The target was a CopG family transcriptional regulator from Sediminispirochaeta, possibly a single domain of it.

Target sequence: MEKRLGFIGIIIENRNETAGKVQELLTDFGDQIVCRTGVPYREKGLSVITLIVDTTTDALGSLTGKLGAIEGVSVKSSLAKK

Starting nanobody (VHH), numbered sequentially along the chain: QVQLVESGGGLVQAGGTLKLSCAASGSIDSIVYMAWYRQAPGKQRELVASIDSRGSTDYADSVKGRFTISKDNAENTLYLRMNSLKPEDTAVYYCKAIGRVGNDQYKYWGQGTQVTVSS

Structure prediction before any mutation:
């Protein structure tokens, strides 16, 4: 499986236990995360996590699918063509 | 644009077995995650089992060892085999899918199928 650099944007509505569920998923994915930045955005009641990853299409689909299944979590992602 | 249609629900005695099906159609290549949820009257909808694009499965503690999630890629159908059913398993069971198209995700739900377990 060919790994490619990519980006994941995660927007989290500030709800009880939502951040914990996201954190567990990111911990399990941790060896494929190159960089992680998190920002609370209190004016809109949100938290934002941005990731640079080095991963495969299948692993990206698995992570982003699990993240998107959590209520209050929105995900955008892309992989570089190379 | 994924459509999900559940079937296989019904009335069963405690200790019995049912197999639920969720037929997926439309843009099925975009699906990266599928799951079964259930909702009993007066309760919140809860995750029962999930399967991702790599075939990795996860189960709620209350159903581990009794329920098996699986997927038939040739027929684009998600299954939930439910063994050793208990009255507390009585609920409407929903199929959920997450599709990814380009940078965006899409969430899809079926209409649900009723499972009733009598004691």
């Amino acid at each position: 499986m060919e790994k490619r650099l990519g980006f994941i944007g995660i927007i989290i509505e500030n709800r009880n236990e939502t951040a914990g569920k996201v954190q567990e998923l990111l911990t399990d994915f941790g060896d494929q995360i190159v960089c992680r930045t998190g920002v609370p955005y209190r004016e809109k009641g949100l938290s934002v996590i941005t990731l640079i990853v080095d991963t495969t299409t299948d692993a990206l689909g698995s992570l982003t699918g699990k993240l998107g299944a959590i209520e209050g979590v929105s995900v955008k992602s892309s992989l570089a063509k190379k | 644009q994924v459509q999900l249609v559940e079937s296989g629900g019904g009335l069963v005695q405690a200790g019995g077995t049912l197999k639920l099906s969720c037929a997926a159609s439309g843009s099925i290549d975009s699906i990266v995650y599928m799951a079964w949820y259930r909702q009993a009257p007066g309760k919140q909808r809860e995750l029962v089992a999930s399967i991702d694009s790599r075939g990795s499965t996860d189960y709620a503690d209350s159903v581990k060892g009794r329920f098996t999630i699986s997927k038939d890629n040739a027929e684009n159908t998600l299954y939930l085999r439910m063994n050793s059913l208990k009255p507390e398993d009585t609920a409407v069971y929903y199929c959920k899918a997450i599709g990814r198209v380009g940078n965006d995700q899409y969430k899809y739900w079926g209409q649900g199928t009723q499972v009733t377990v009598s004691s």

All structures and outcomes here were computed rather than measured, and real binding may differ.

The first step was I98R+N103D, both in the binder's CDR3. Ile98 had rested against the target's Gly65 and Ala69, and Asn103 had made a backbone-to-backbone hydrogen bond with the target's Ser77. With these mutations swapped in, the nanobody was predicted to be a far weaker binder than the starting design. It could not be placed reliably on the target. A long, charged arginine probably suited the small, nonpolar glycine and alanine patch poorly, although the aspartate may have contributed too.

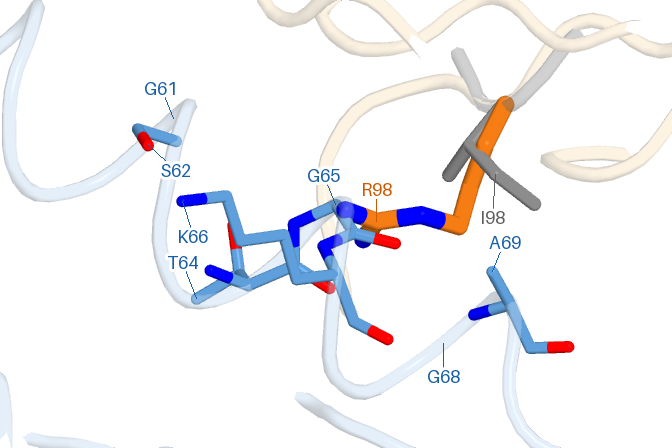
I98R laid onto the earlier design's pose near the target's Gly65, Gly68 and Ala69, with the old side chain in gray, the new one in orange and target residues in blue. The close-ups each come from a single predicted structure, whose polar contacts are dashed; the discussion ignores those that don't recur across predictions.

Step 2 made R100I+G102R in CDR3. Arg100 had hydrogen-bonded to the target's Ser77, which Gly102 only grazed. The binder carrying this pair underperformed the starting design in predicted binding. Its pose was uncertain. An isoleucine side chain cannot form a hydrogen bond, and replacing glycine restricts how a loop can bend, so either mutation could have been responsible.

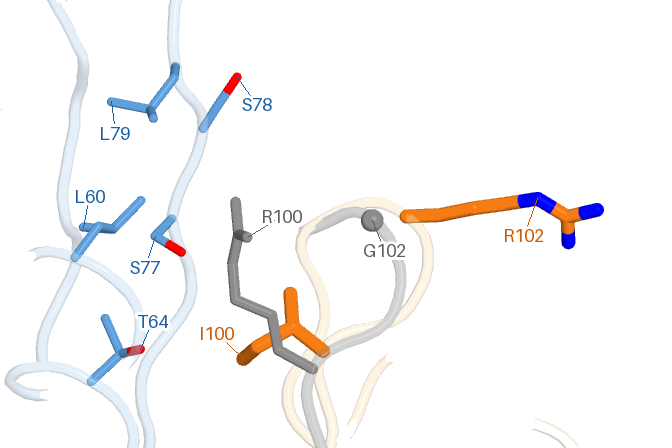
R100I+G102R near the target's Thr64, Ser77 and Ser78.

Step 3 combined I98L+G102V, replacing the isoleucine that lay on the target's Gly65 and Ala69 and the glycine at the edge of its Ser77. The computed verdict was strongly destabilizing for binding. No dependable pose emerged. Leucine keeps the size and greasiness of isoleucine but branches differently, while valine stiffens the backbone. CDR3 may have depended on an exact shape at one or both positions.

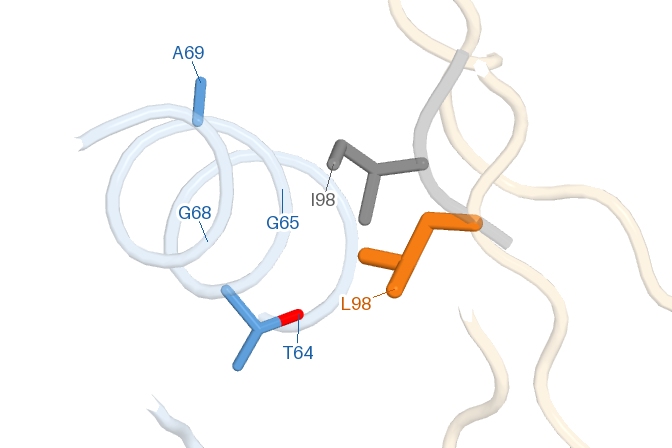
I98L beside the target's Thr64, Gly65, Gly68 and Ala69.

Step 4 was Y33D+R100G. Tyr33 in CDR1 had covered the target's Gly65, Lys66 and Ala69, and Arg100 had bonded to its Ser77. Swapping these in left a much weaker predicted binder. The model could not settle on a placement. Aspartate is too small and polar to stand in for a ring lying on a helix, and glycine removed the arginine side chain altogether, so both were plausible causes.

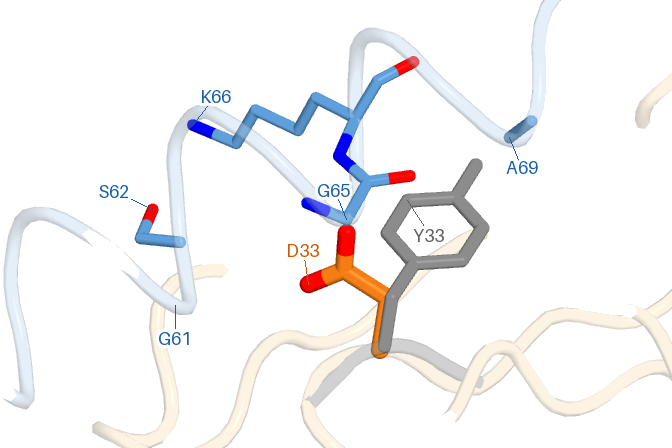
Y33D laid onto the earlier design's pose, by the target's Gly65, Lys66 and Ala69.

Step 5 made the single mutation S53N in CDR2, where serine had only brushed the target's Asp58, Gly61 and Ser62. This binder was predicted to outperform the starting design by a wide margin, and it became the best design so far. Asn53 hydrogen-bonded to the target backbone at Asp58 and Ser62 and sat snugly against Gly61 and Ser62. Glycine leaves the backbone of a helix exposed, and the slightly longer amide side chain seemed to fill that space while offering polar partners.

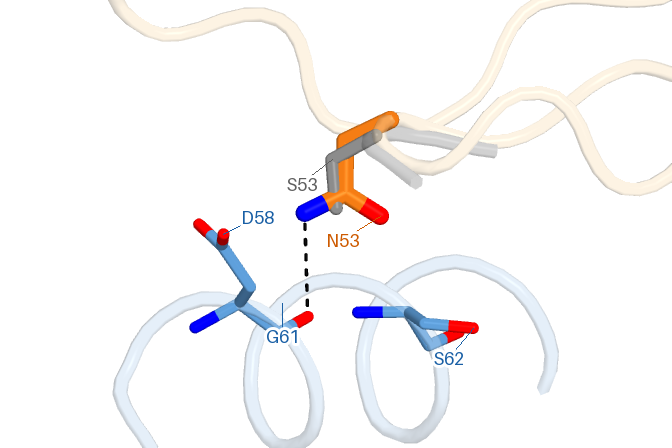
S53N with the target's Asp58, Gly61 and Ser62.

Step 6 added N53H+S56K to that design. Asn53 had held its backbone bonds at the target's Asp58 and Ser62, and Ser56, also in CDR2, had made slight contact with the target's Lys66. The change was computed to be highly destabilizing for binding. No trustworthy pose was found. The histidine ring may have been too bulky for the asparagine's place, and the new lysine would have brought positive charge toward the target's Lys66.

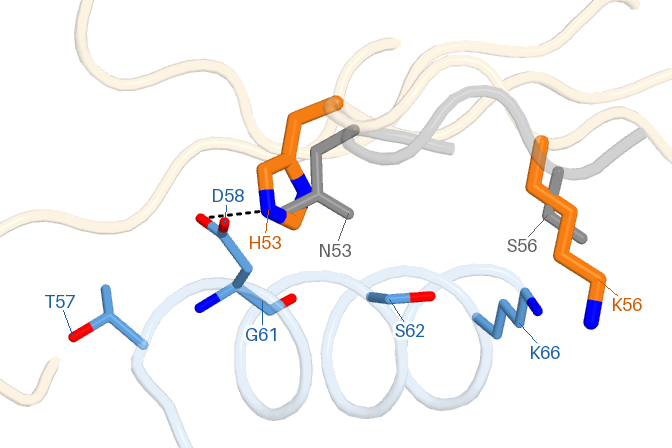
N53H+S56K near the target's Asp58, Gly61, Ser62 and Lys66.

Step 7 was N103K+D104R in CDR3. Asn103 had lain against the target's Ser77 and paired with its backbone, and Asp104 had formed a salt bridge with the target's Lys76. With both swapped in, the binder ended up far weaker in the prediction than the best design so far. Lys103 kept the backbone bond and leaned on the target's Ser78, but Arg104 put a positive charge close to Lys76. Turning attraction into repulsion was the likeliest cause, though it was not tested alone.

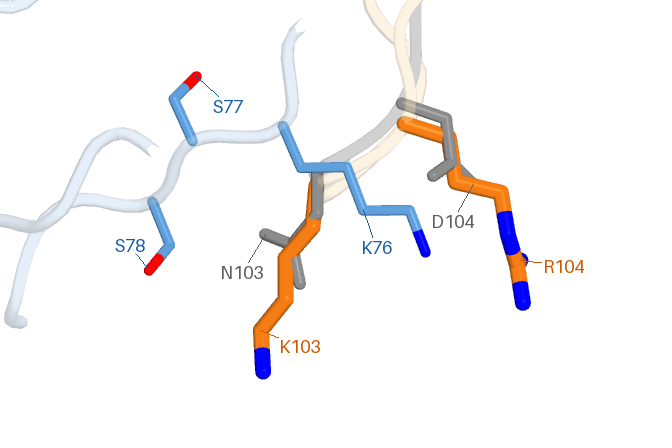
N103K+D104R alongside the target's Lys76, Ser77 and Ser78.

Step 8 paired V32I+S56D. Val32 in CDR1 had touched the target's Gly61, and Ser56 had just reached its Lys66. Carrying these mutations, the binder outperformed the best design so far in modelled binding, and both were kept along with Asn53. Ile32 spanned the target's Gly61 and Gly65, and Asp56 formed a salt bridge with Lys66. The extra carbon probably covered more of the flat helix face, while the acid complemented the lysine. The gain could not be divided between them.

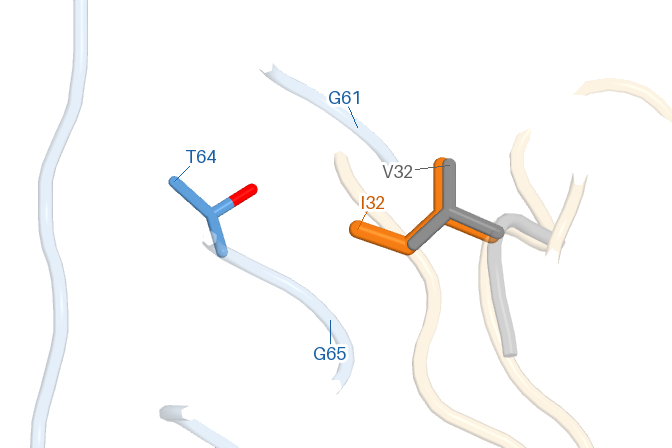
V32I against the target's Gly61, Thr64 and Gly65.

Step 9 was Y33F, which removed the hydroxyl from the ring lying over the target's Gly65, Lys66 and Ala69. The predicted verdict was roughly neutral for binding, and tyrosine stayed. Phe33 touched the same residues, and the binder's Tyr37 gained a hydrogen bond to the backbone of the target's Ala69. The ring, more than its hydroxyl, appeared to be what counted here.

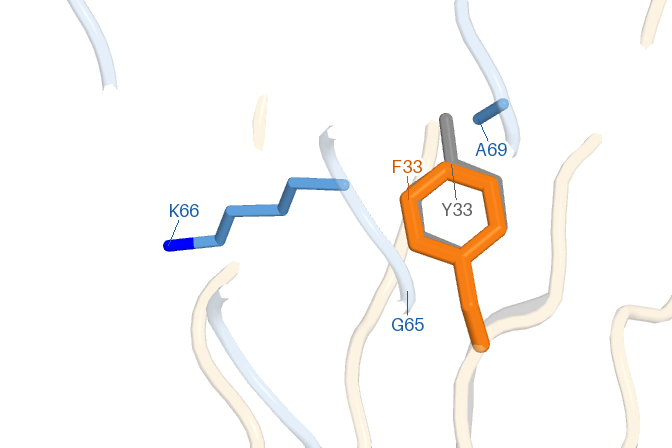
Y33F over the target's Gly65, Lys66 and Ala69.

Step 10 made D52N+N53S in CDR2. Asp52 had nestled against the target's Ser62 and Lys66, with a hydrogen bond to the first and a salt bridge to the second. Asn53 had gripped the helix at Asp58, Gly61 and Ser62. Swapping in the pair gave a binder expected to be much weaker than the best design so far. Its placement was unreliable. Removing a charge and shortening the neighbouring side chain probably loosened the hold of CDR2 at two adjacent points.

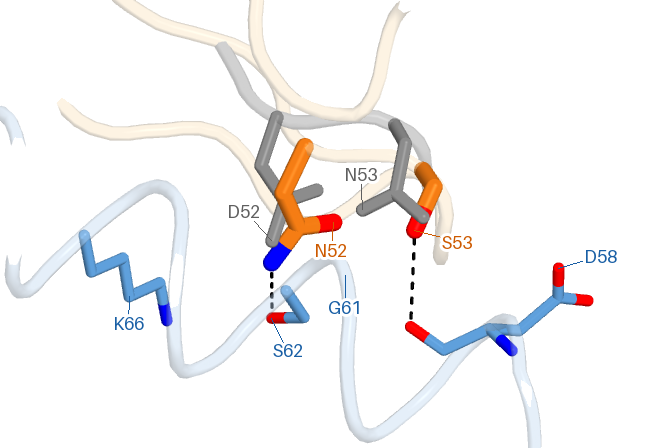
D52N+N53S by the target's Asp58, Gly61, Ser62 and Lys66.

Step 11 tested D52S alone, replacing the aspartate that engaged the target's Ser62 and Lys66. This variant underperformed the best design so far in computed binding. Ser52 still touched and hydrogen-bonded to Ser62 but lost its contact with Lys66. The binder's Asp56 picked up a bond to the target's Ser62, and its Arg54 met the target's Ala59, without making up the difference. This suggested that the salt bridge from position 52 mattered even with a second aspartate nearby.

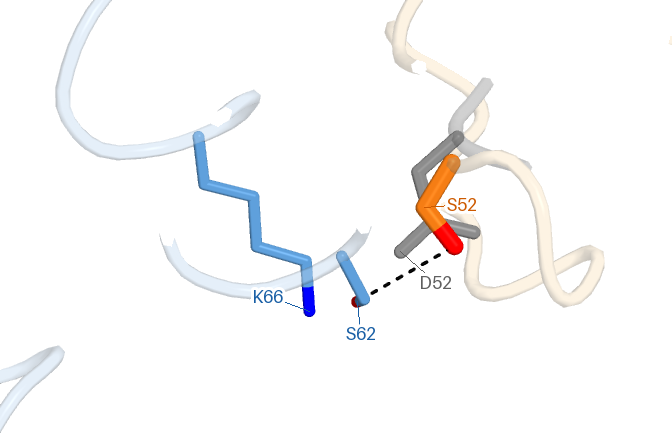
D52S with the target's Ser62 and Lys66.

Step 12 was Y33R+K96I. Tyr33 had covered the target's Gly65, Lys66 and Ala69, and Lys96, at the base of CDR3, had hydrogen-bonded to the backbone of that alanine. The modelled verdict was severely destabilizing for binding. Arg33 reached Gly65 and Lys66 but not Ala69, and Ile96 made no lasting contact. The binder's Tyr37 gained bonds to the target backbone at Ala69 and Glu71, but its Ile32 came off the target's Gly61 and its Asp52 off Ser62. Trading the ring for a positive charge beside Lys66 may have shifted the binder on the helix, though the loss of Lys96 could also have played a part.

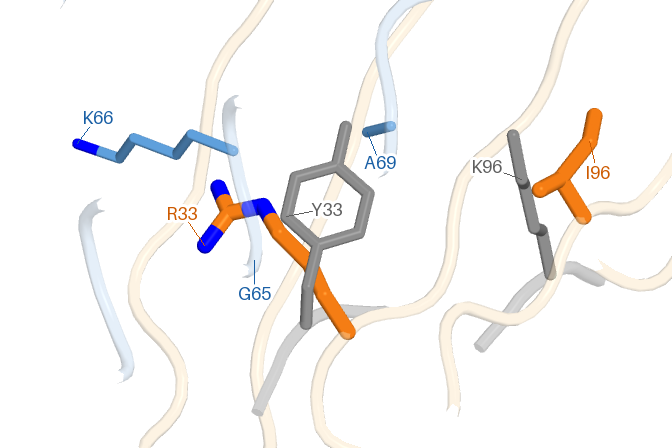
Y33R+K96I near the target's Gly65, Lys66 and Ala69.

Step 13 made N103H, at the asparagine that lay against the target's Ser77 and paired with its backbone. With histidine swapped in, the nanobody was predicted to bind about as well as the best design so far, and the mutation was not kept. His103 preserved the backbone bond and both touched and hydrogen-bonded to the target's Ser78. The position probably worked mainly through its main chain, since the new side-chain contacts brought no clear benefit.

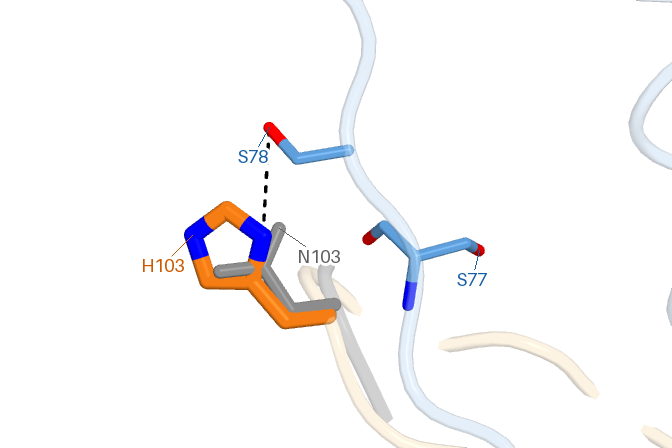
N103H next to the target's Ser77 and Ser78.

Step 14 combined I32L+R54Y. Ile32 had lain across the target's Gly61 and Gly65, and Arg54 in CDR2 against its Asp58 and Ser62. The binder carrying them fell far short of the best design so far in predicted binding. Leu32 kept the same partners, and Tyr54 added contact with the target's Ala59 and a bond to its backbone. Elsewhere, the binder's Gln105 and Lys107 gained contacts, while its Asp52 fitted less closely against the target's Ser62. These contacts did not explain so large a drop, although losing a positive charge near the target's Asp58 may have contributed.

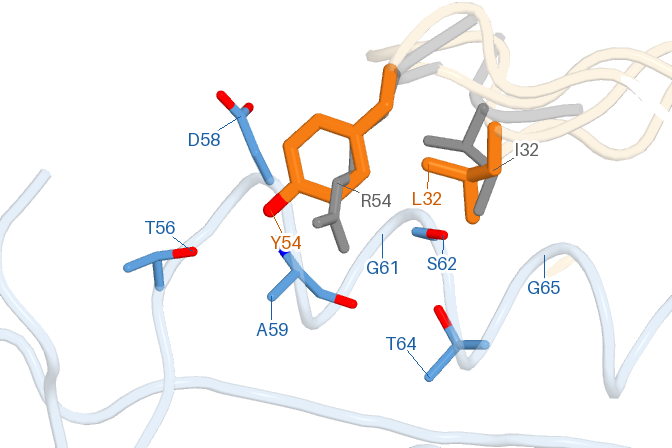
I32L+R54Y among the target's Asp58, Ala59, Gly61, Ser62 and Gly65.

Step 15 was N103T+Y106E in CDR3. Asn103 had touched the target's Ser77 and bonded to its backbone, whereas Tyr106 had no consistent contact with the target. The computed verdict was stabilizing for binding, and both mutations joined the best design so far. Thr103 kept the backbone bond and Glu106 stayed clear of the target. The binder's Lys96 and Arg100 lost their hydrogen bonds to the target's Ala69 and Ser77, respectively, so the contacts did not account for the gain. Threonine favors an extended backbone and might have steadied the strand pairing, but neither mutation was tested alone.

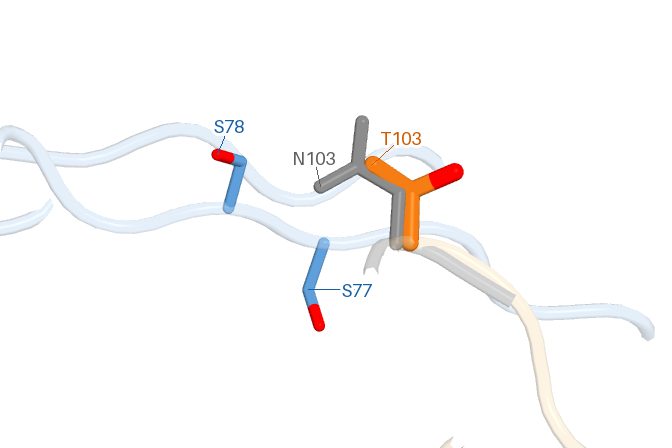
N103T beside the target's Ser77 and Ser78.

Step 16 made K96R, at a lysine that by then only skimmed the target's Ala69. Swapping in arginine left predicted binding about level with the best design so far, and lysine was retained. Arg96 had no persistent contact, while the binder's Lys107 gained contact with the target's Gly68 and a bond to the backbone of Val73. Exchanging one positive side chain for another at the rim of the interface seemed to matter little.

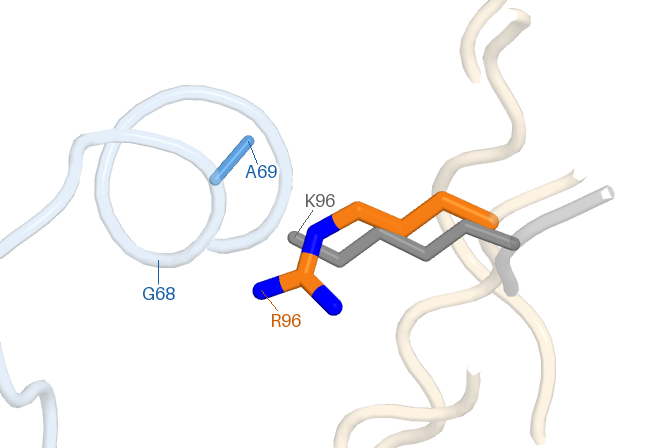
K96R near the target's Gly68 and Ala69.

Step 17 was N53S, a return to the original residue where asparagine had bonded to the target backbone at Asp58 and Ser62 and pressed against Gly61 and Ser62. This binder was predicted to underperform the best design so far, so asparagine stayed. Ser53 made hydrogen bonds to the same backbone positions but lost the close fit. The advantage of asparagine therefore probably came at least partly from filling the space.

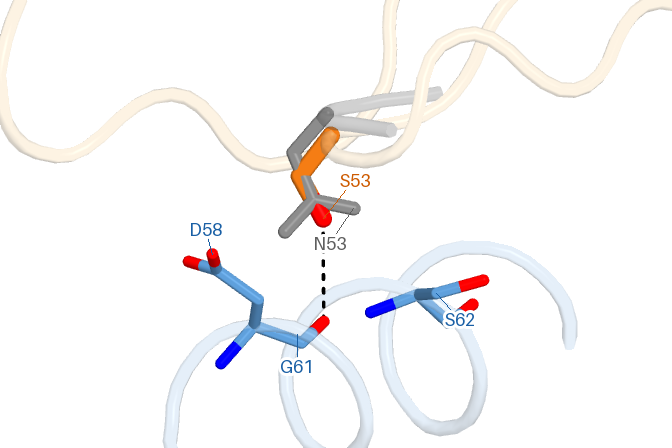
N53S with the target's Asp58, Gly61 and Ser62.

The best design overall came from step 15 and carried V32I+S53N+S56D+N103T+Y106E. It was predicted to bind far better than the starting nanobody, with a confidently modelled interface.

Final sequence: QVQLVESGGGLVQAGGTLKLSCAASGSIDSIIYMAWYRQAPGKQRELVASIDNRGDTDYADSVKGRFTISKDNAENTLYLRMNSLKPEDTAVYYCKAIGRVGTDQEKYWGQGTQVTVSS

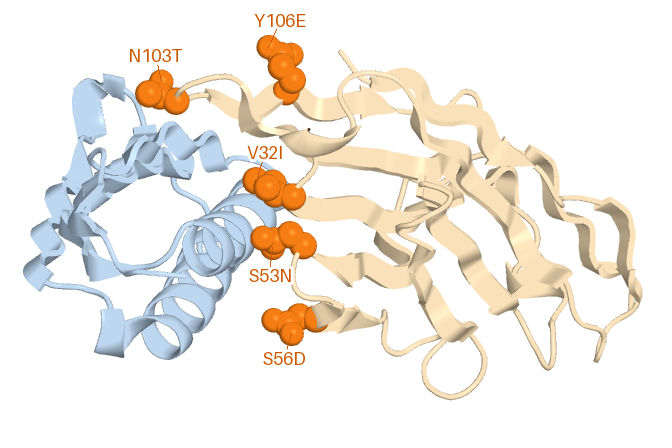
The whole final complex, with the target in pale blue, the binder in pale orange and the side chains that differ from the start as orange spheres.

The predictions favored a binder that lay closely along the target's glycine-rich helix, from Asp58 to Ala69. The binder's Ile32 covered the target's Gly61 and Gly65, an aromatic ring at position 33 (tyrosine or phenylalanine) covered Gly65, Lys66 and Ala69, and Ile98 covered Gly68 and Ala69. Asparagine at binder position 53 had the clearest individual support, combining backbone hydrogen bonds with a close fit. Arg54 lay beside it, and the binder's Gln105 and Lys107 bonded to the target backbone at Thr64 and Gly68.

The predictions also favored acids facing the target's lysines, with the binder's Asp52 and Asp56 at Lys66 and its Asp104 at Lys76. Binder position 103 paired with the target's Ser77 through its backbone and accepted several side chains, with threonine, accompanied by Glu106, in the best design.

Serine at binder position 52 or 53 weakened predicted binding on its own. The other warnings came from paired mutations and were less certain. They argued against positive charges at binder positions 33, 56 or 104, near the target's lysines, and against losing the ring at 33. They also argued against replacing the binder's Ile98, Arg100 or Gly102, or putting bulky rings at 53 or 54. Extra contacts alone were no guarantee of better predicted binding.